A nanobody against a cyanobacterial transcriptional repressor

An aspartate sits on a strand of this transcriptional repressor from Cyanobacteriota, offering a negative charge between a cysteine and an isoleucine. A tyrosine, a histidine and a proline lie nearby. We follow a nanobody (VHH) modelled against this surface. Every structure and outcome here is a computed prediction, with no affinity measurement behind it.

The target sequence is: MGKPTRSQQQVLALLDRLNRPVSAREIYDHLSRESRIGMATVYRALDALRREGTIKVGVRANGEAAYSPLPLDRHYLHCLHCGCDIPLAACPLGHNLQPLDPAIPFTVYYHTLEFFGVCGDCQGVAS

The starting nanobody is: QVQLVESGGGLVQAGASLRLSCAASGSTVSFGTKAMGWYRQAPGKQRELVAAIVGKKDYTNYADSVKGRFTISRDRAKNMVYLQMNSLKPEDTAVYYCNFLYREDGEKYESWGQGTQVTVSS

Predicted complex (target, then binder):
């Protein structure tokens, strides 16, 4: 049963096309060129998709919420010296998304994982 | 803002080779040390990393499913990234996307191309 509404389909299709974090305002700006959709309807669609685990919500440096498709298997090594990000080809946790304690009633939709350190280029620079 | 344009996709027989190209352009961003890569998405599947090239020394990272068959490279002077795909299999069928990833002021920024279709028939 749980078919997405027309508004949810429009928002999700846009997020899949853009495939980057976007604000609710950016989503509204894109969709309002194509249809009669209101800002309140955009927020309701985003809230529904978030609650269903269909999208991820993050926060930009300026505090603004940003919405993106699920980031499964998009994990990174971040160099604190030069700022480069090295994408990992597979999740280091493997395919196990279940909670650590099976006695805890909890359904996992997604996780995020980043590692922070120093890359080979930066390690080669010693006094 | 970064623009990425892929080319080189097509329909080929199993065992054939293809070379994908990605031209990167943008007025304010240096490409020389940033992560560039190829992702792919088959119908009904999630987009997955195929290969990435990062840093001044061109460190490379490949998905297990393509190791030994695919080679990523780049031409820094032309801002081009390439994916040489050898020994193609039907399971390599997907839309292939070029990706540019960098971080500024603590925020990750990604740019994607429009994608190029690769279809491998048996």
């Amino acid at each position: 049963m749980g078919k997405p509404t027309r508004s949810q389909q429009q928002v999700l299709a846009l997020l899949d096309r853009l495939n980057r974090p976007v604000s609710a305002r950016e989503i509204y700006d894109h969709l309002s060129r194509e249809s009669r959709i209101g800002m309140a309807t955009v927020y309701r669609a985003l809230d529904a998709l978030r609650r269903e685990g269909t999208i991820k919500v993050g926060v930009r440096a300026n505090g603004e919420a940003a919405y993106s498709p699920l980031p499964l298997d998009r994990h990174y090594l971040h160099c604190l010296h030069c700022g480069c990000d090295i994408p990992l080809a597979a999740c280091p946790l493997g395919h196990n998304l279940q909670p650590l304690d099976p006695a805890i009633p909890f359904t996992v939709y997604y996780h995020t994982l980043e590692f922070f350190g120093v890359c080979g280029d930066c390690q080669g620079v010693a006094s | 803002q970064v623009q990425l344009v892929e080319s080189g996709g097509g329909l080929v027989q199993a065992g054939a080779s293809l070379r994908l190209s990605c031209a990167a352009s943008g007025s304010t961003v240096s490409f020389g040390t940033k992560a560039m890569g190829w992702y792919r998405q088959a119908p009904g599947k999630q987009r997955e990393l195929v290969a990435a090239i990062v840093g001044k020394k061109d460190y490379t990272n490949y998905a297990d499913s393509v190791k030994g068959r695919f080679t990523i490279s780049r031409d820094r002077a032309k801002n081009m990234v390439y994916l040489q795909m050898n020994s193609l299999k039907p399971e390599d069928t997907a839309v292939y996307y070029c990706n540019f990833l960098y971080r500024e002021d603590g925020e990750k920024y990604e740019s994607w191309g429009q994608g190029t279709q690769v279809t491998v028939s048996s």

Numbering runs sequentially along each chain, without an antibody scheme. Mutations are always in the binder, and each mutant is compared with the baseline, the best design so far.

The first mutant combines Y59W, L101V and R103L. The predicted verdict is a loss. In CDR3, Arg103 forms salt bridges with target Asp85 and Glu114 and a hydrogen bond to His78, none of which leucine can supply. Valine shortens Leu101, which rests on target Tyr76 and Asp85. No reliable pose emerges, so new contacts cannot be read.

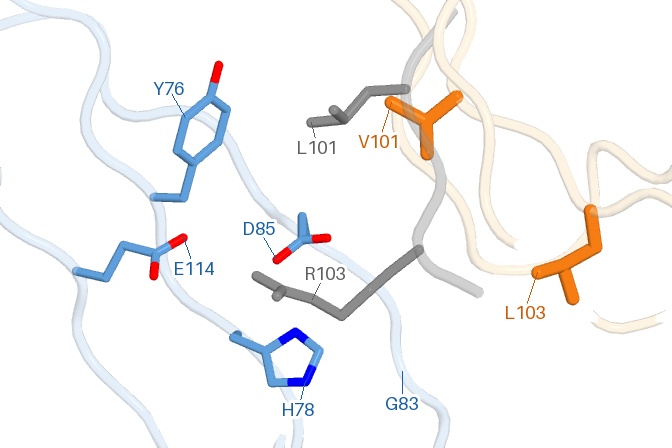
R103L and L101V on the baseline pose near target Tyr76, His78, Asp85 and Glu114, with old side chains gray, new ones orange and target residues blue. The close-ups each come from a single predicted structure, whose polar contacts are dashed; the text goes by what most predictions agree on, which may be fewer bonds.

When K57R, R103K and E110P are introduced, the complex is predicted to be weaker. Lysine keeps the charge at 103 but lacks arginine's broad hydrogen-bonding group. Proline cannot reproduce Glu110's salt bridge to target Arg74 or its hydrogen bond to Tyr76. With the pose uncertain, the blame cannot be divided.

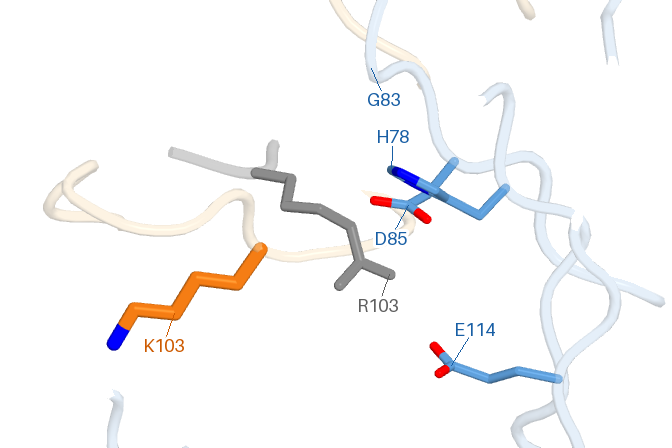
R103K on the baseline pose, with target His78, Asp85 and Glu114.

Carrying A35I, G55S and Y59F, the modelled complex appears less stable than the baseline. Ala35 in CDR1 only grazes target Asp85 and Pro87, and Gly55 in CDR2 grazes Asp121. Larger side chains may crowd these spots, but there is no dependable pose to check.

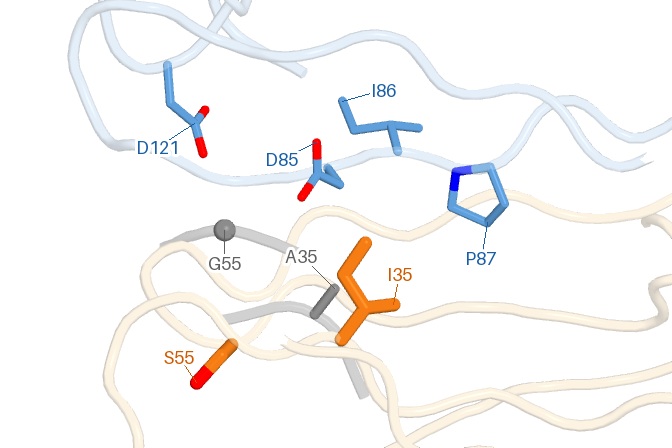
A35I and G55S, with target Asp85, Ile86, Pro87 and Asp121.

Next come A35R, V54Y and L101R, and the prediction is a loss. Val54 in CDR2 lies against target Cys84 and Ile86. All three replacements are bulky, and their failure to settle into a pose may reflect limited room along this strand.

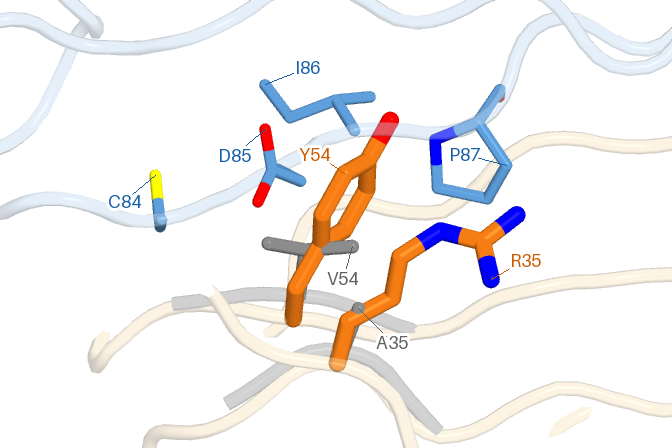
V54Y and A35R on the baseline pose, beside target Cys84, Asp85, Ile86 and Pro87.

With T33P and E110M, the predicted complex is tighter. Pro33 in CDR1 brushes target Cys84, where threonine had no lasting contact. Met110 gives up glutamate's bonds to target Arg74 and Tyr76 and lies against Arg20, while framework Trp112 gains a hydrogen bond to the backbone of target Leu18. The salt bridge is evidently dispensable here, though neither mutation can be credited alone. Both enter the baseline.

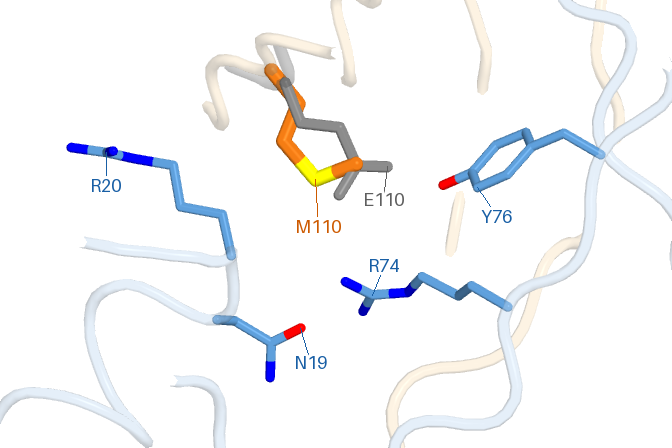
E110M, with target Asn19, Arg20, Arg74 and Tyr76.

Carrying V54S, Y59W and K108M, the modelled complex appears less stable. In the new baseline, CDR2 Tyr59 touches target Gly120, Asp121 and Ser127 and hydrogen-bonds to the Asp121 backbone. Tryptophan covers more surface but loses that bond, and Ser54 barely reaches the target strand. Met108 in CDR3 keeps lysine's packing on target Tyr76 and Asp85 without its salt bridge to Glu114. Binder Glu107 also lets go of target Arg60 and Ala61.

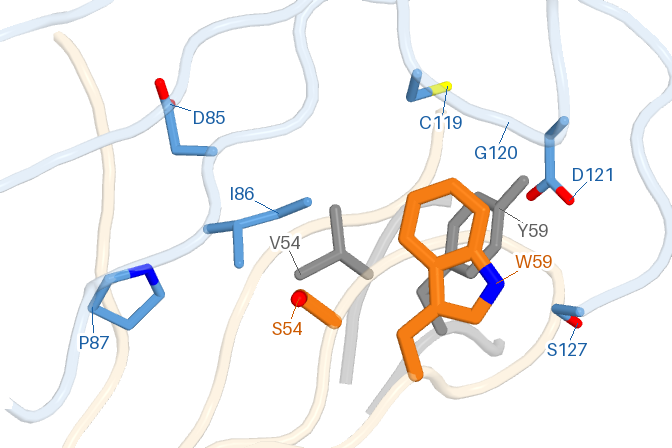
Y59W and V54S, with target Asp85, Ile86, Cys119, Gly120, Asp121 and Ser127.

For A35D, V54M and E107W, the computed verdict is a large loss, with no trustworthy pose. Aspartate at 35 would put a negative charge beside target Asp85, a plausible source of repulsion. Methionine and tryptophan add bulk, the latter where CDR3 Glu107 meets target Arg60 and hydrogen-bonds to the Ala61 backbone.

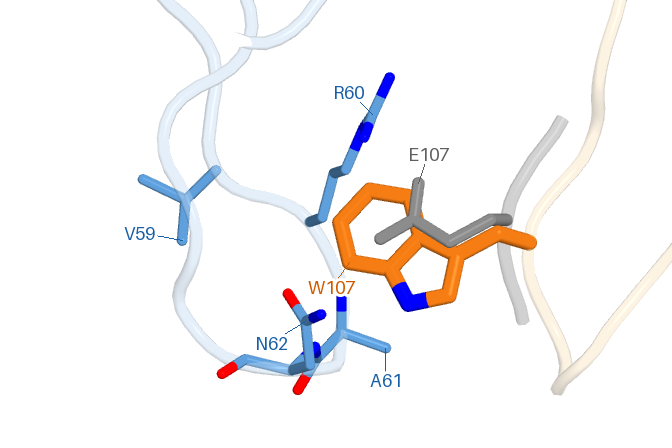
E107W on the baseline pose, with target Val59, Arg60, Ala61 and Asn62.

When A52T, L101Y and R103N are introduced, the complex is predicted to be far weaker. Asparagine is too short and lacks the charge to replace Arg103's salt bridges. The other mutations enlarge Ala52, which sits on target Pro87, and Leu101, which sits on Tyr76. Any of them could explain why the pose becomes uncertain.

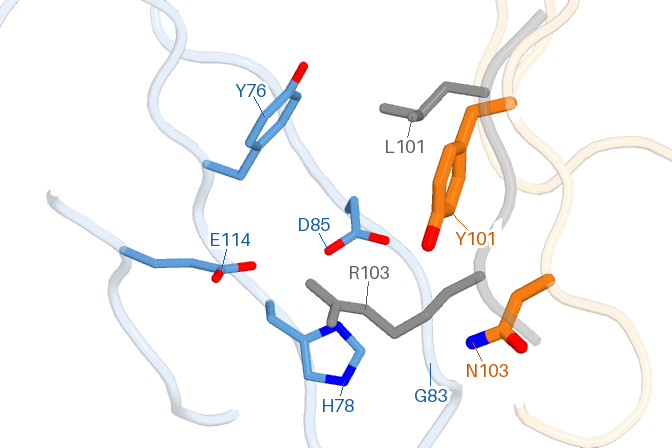
R103N and L101Y on the baseline pose, with target Tyr76, His78, Asp85 and Glu114.

Carrying Y59T, K108N and M110E, the modelled complex appears much less stable and has no clear pose. Threonine and asparagine probably fall short of the surfaces that Tyr59 and Lys108 reach, around target Asp121 and Tyr76 respectively. Restoring glutamate at 110, in place of the methionine on target Arg20, does not rescue the combination.

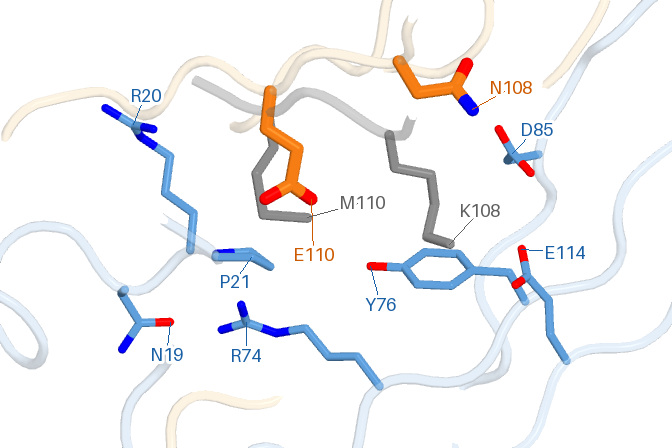
K108N and M110E on the baseline pose, with target Arg20, Arg74, Tyr76, Asp85 and Glu114.

The next mutant has K57R, R103E and E107D, and the predicted verdict is a loss. Reversing the charge at 103 would set glutamate against target Asp85 and Glu114. The other changes are conservative, although they alter CDR2 Lys57 beside target Asp121 and Ser127, and Glu107 beside Arg60. No pose is firm enough to separate their effects.

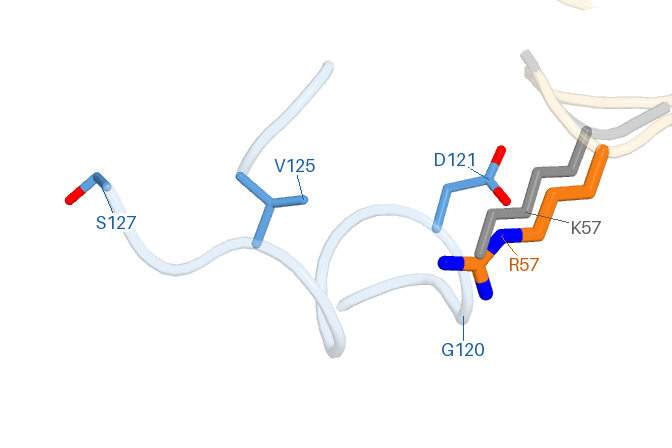
K57R, with target Gly120, Asp121, Val125 and Ser127.

With just Y59W and K108M, the predicted complex is weaker. Trp59 touches only target Gly120, and Met108 again keeps the packing while forfeiting the salt bridge. Binder Glu107 loses its contacts and Trp112 its hydrogen bond, which may outweigh new packing by Leu101 on target Pro87 and Tyr109 on Pro21.

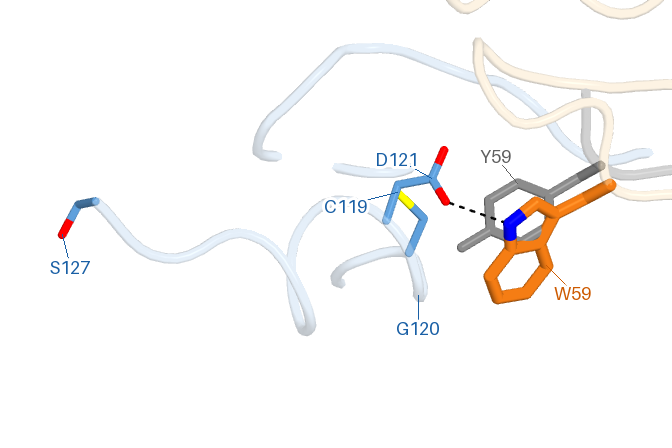
Y59W, with target Cys119, Gly120, Asp121 and Ser127.

Carrying N61D and L101A, the modelled complex appears far less stable, and its pose is unresolved. Asn61 in CDR2 hydrogen-bonds to the backbone of target Pro87. A backbone carbonyl needs a donor, which asparagine has and aspartate lacks. Alanine would also remove most of the side chain that Leu101 lays on target Tyr76.

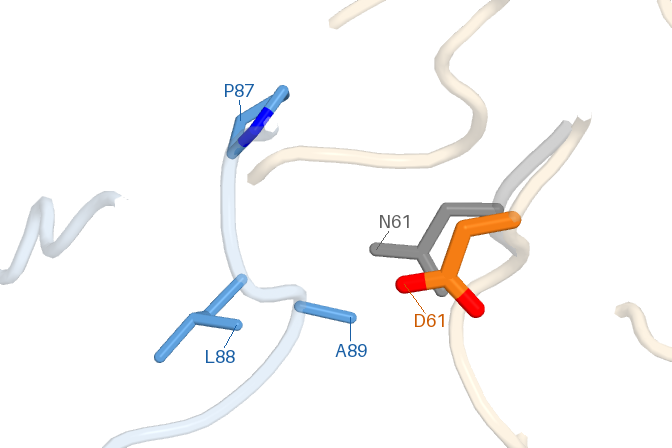
N61D on the baseline pose, with target Pro87, Leu88 and Ala89.

Now take Y59W, E104K and K108M. The predicted verdict is a gain. Since Y59W and K108M lose as a pair on this same baseline, E104K makes the difference. The contacts do not explain it: CDR3 position 104 has no steady partner before or after, and Trp59 now has none either. Met108 stays on target Tyr76 and Asp85. One possibility is that a more positive loop suits the acidic patch of target Asp85 and Glu114. All three mutations are carried forward.

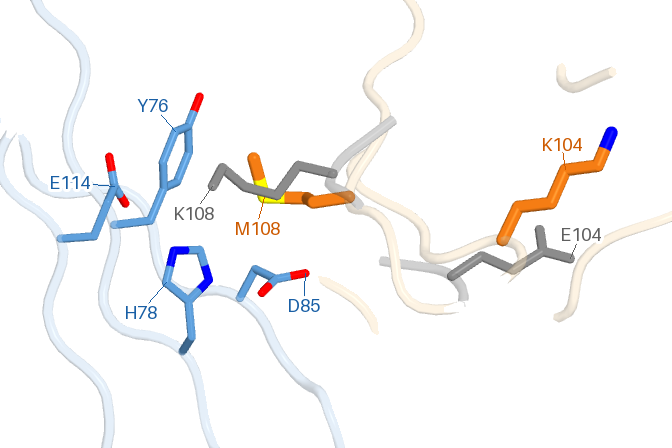
K108M and E104K, with target Tyr76, His78, Asp85 and Glu114.

When A35T, V54S and E107P are introduced, the complex is predicted to be tighter. Thr35 hydrogen-bonds to the backbone of target Asp85 and packs against Pro87, both of which alanine only grazed. Its small size and hydroxyl may provide what isoleucine, arginine and aspartate could not. Pro107 trades the bond to target Ala61 for packing on Arg60 and Asn62, while Ser54 touches the strand more lightly than valine. Binder Lys57 gains hydrogen bonds to target Val125 and Ser127, and Trp59 reaches Val125. The three mutations share the credit and join the baseline.

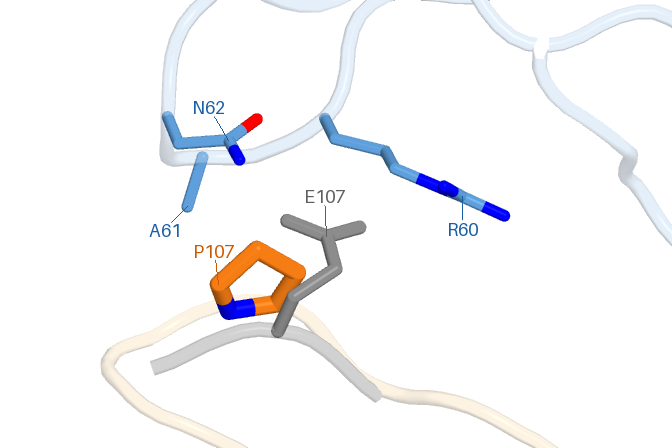
E107P, with target Arg60, Ala61 and Asn62.

Carrying T35A, W59Y and M108L, the modelled complex appears far less stable, with no convincing pose. Alanine cannot make Thr35's hydrogen bond. Tyrosine shrinks a ring that now spans target Gly120 and Val125 through Ser127 and bonds to Asp121, and branched leucine may fit Tyr76 less well than flexible methionine. Ala35 and Tyr59 both served in earlier baselines, so context probably matters.

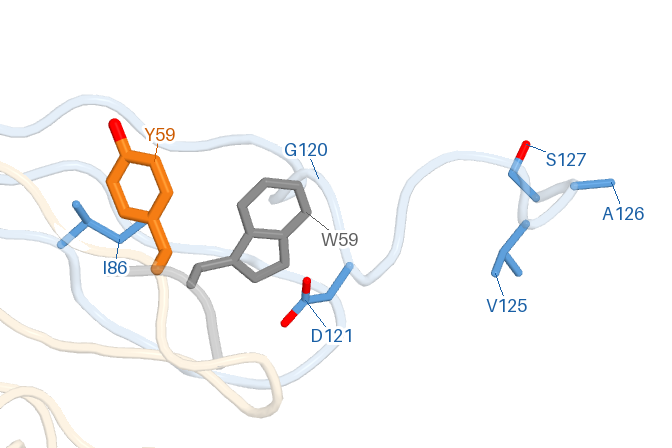
W59Y, with target Ile86, Gly120, Asp121, Val125, Ala126 and Ser127.

The best design therefore carries T33P, A35T, V54S, Y59W, E104K, E107P, K108M and E110M. It is predicted to bind far better than the start, with a confidently modelled interface.

Its sequence is: QVQLVESGGGLVQAGASLRLSCAASGSTVSFGPKTMGWYRQAPGKQRELVAAISGKKDWTNYADSVKGRFTISRDRAKNMVYLQMNSLKPEDTAVYYCNFLYRKDGPMYMSWGQGTQVTVSS

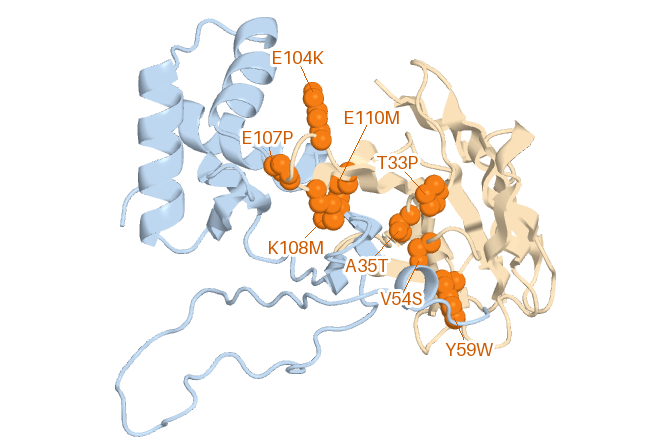
The whole final complex, with the target pale blue, the binder pale orange and side chains that differ from the start as orange spheres.

The predictions favor a binder built around target Asp85 and its strand. Binder Arg103 pairs with that charge and bonds to target His78, while small polar Thr35 and Asn61 bond to the strand's backbone. Nonpolar Leu101 and Met108 cover target Tyr76, and Leu49 and Ala52 rest on Pro87. At the edges, binder Lys57 and Trp59 hold the target's C-terminal stretch, Pro107 meets Arg60, and Met110 meets Arg20. Lysine is favored over glutamate at 104, despite making no steady contact.

The predictions disfavor acidic residues facing target Asp85, added bulk at binder positions 35, 52 and 54, and replacement of Arg103, Leu101 or Asn61. These warnings all come from combined mutations, so each is an inference about a pattern and remains untested as a single change.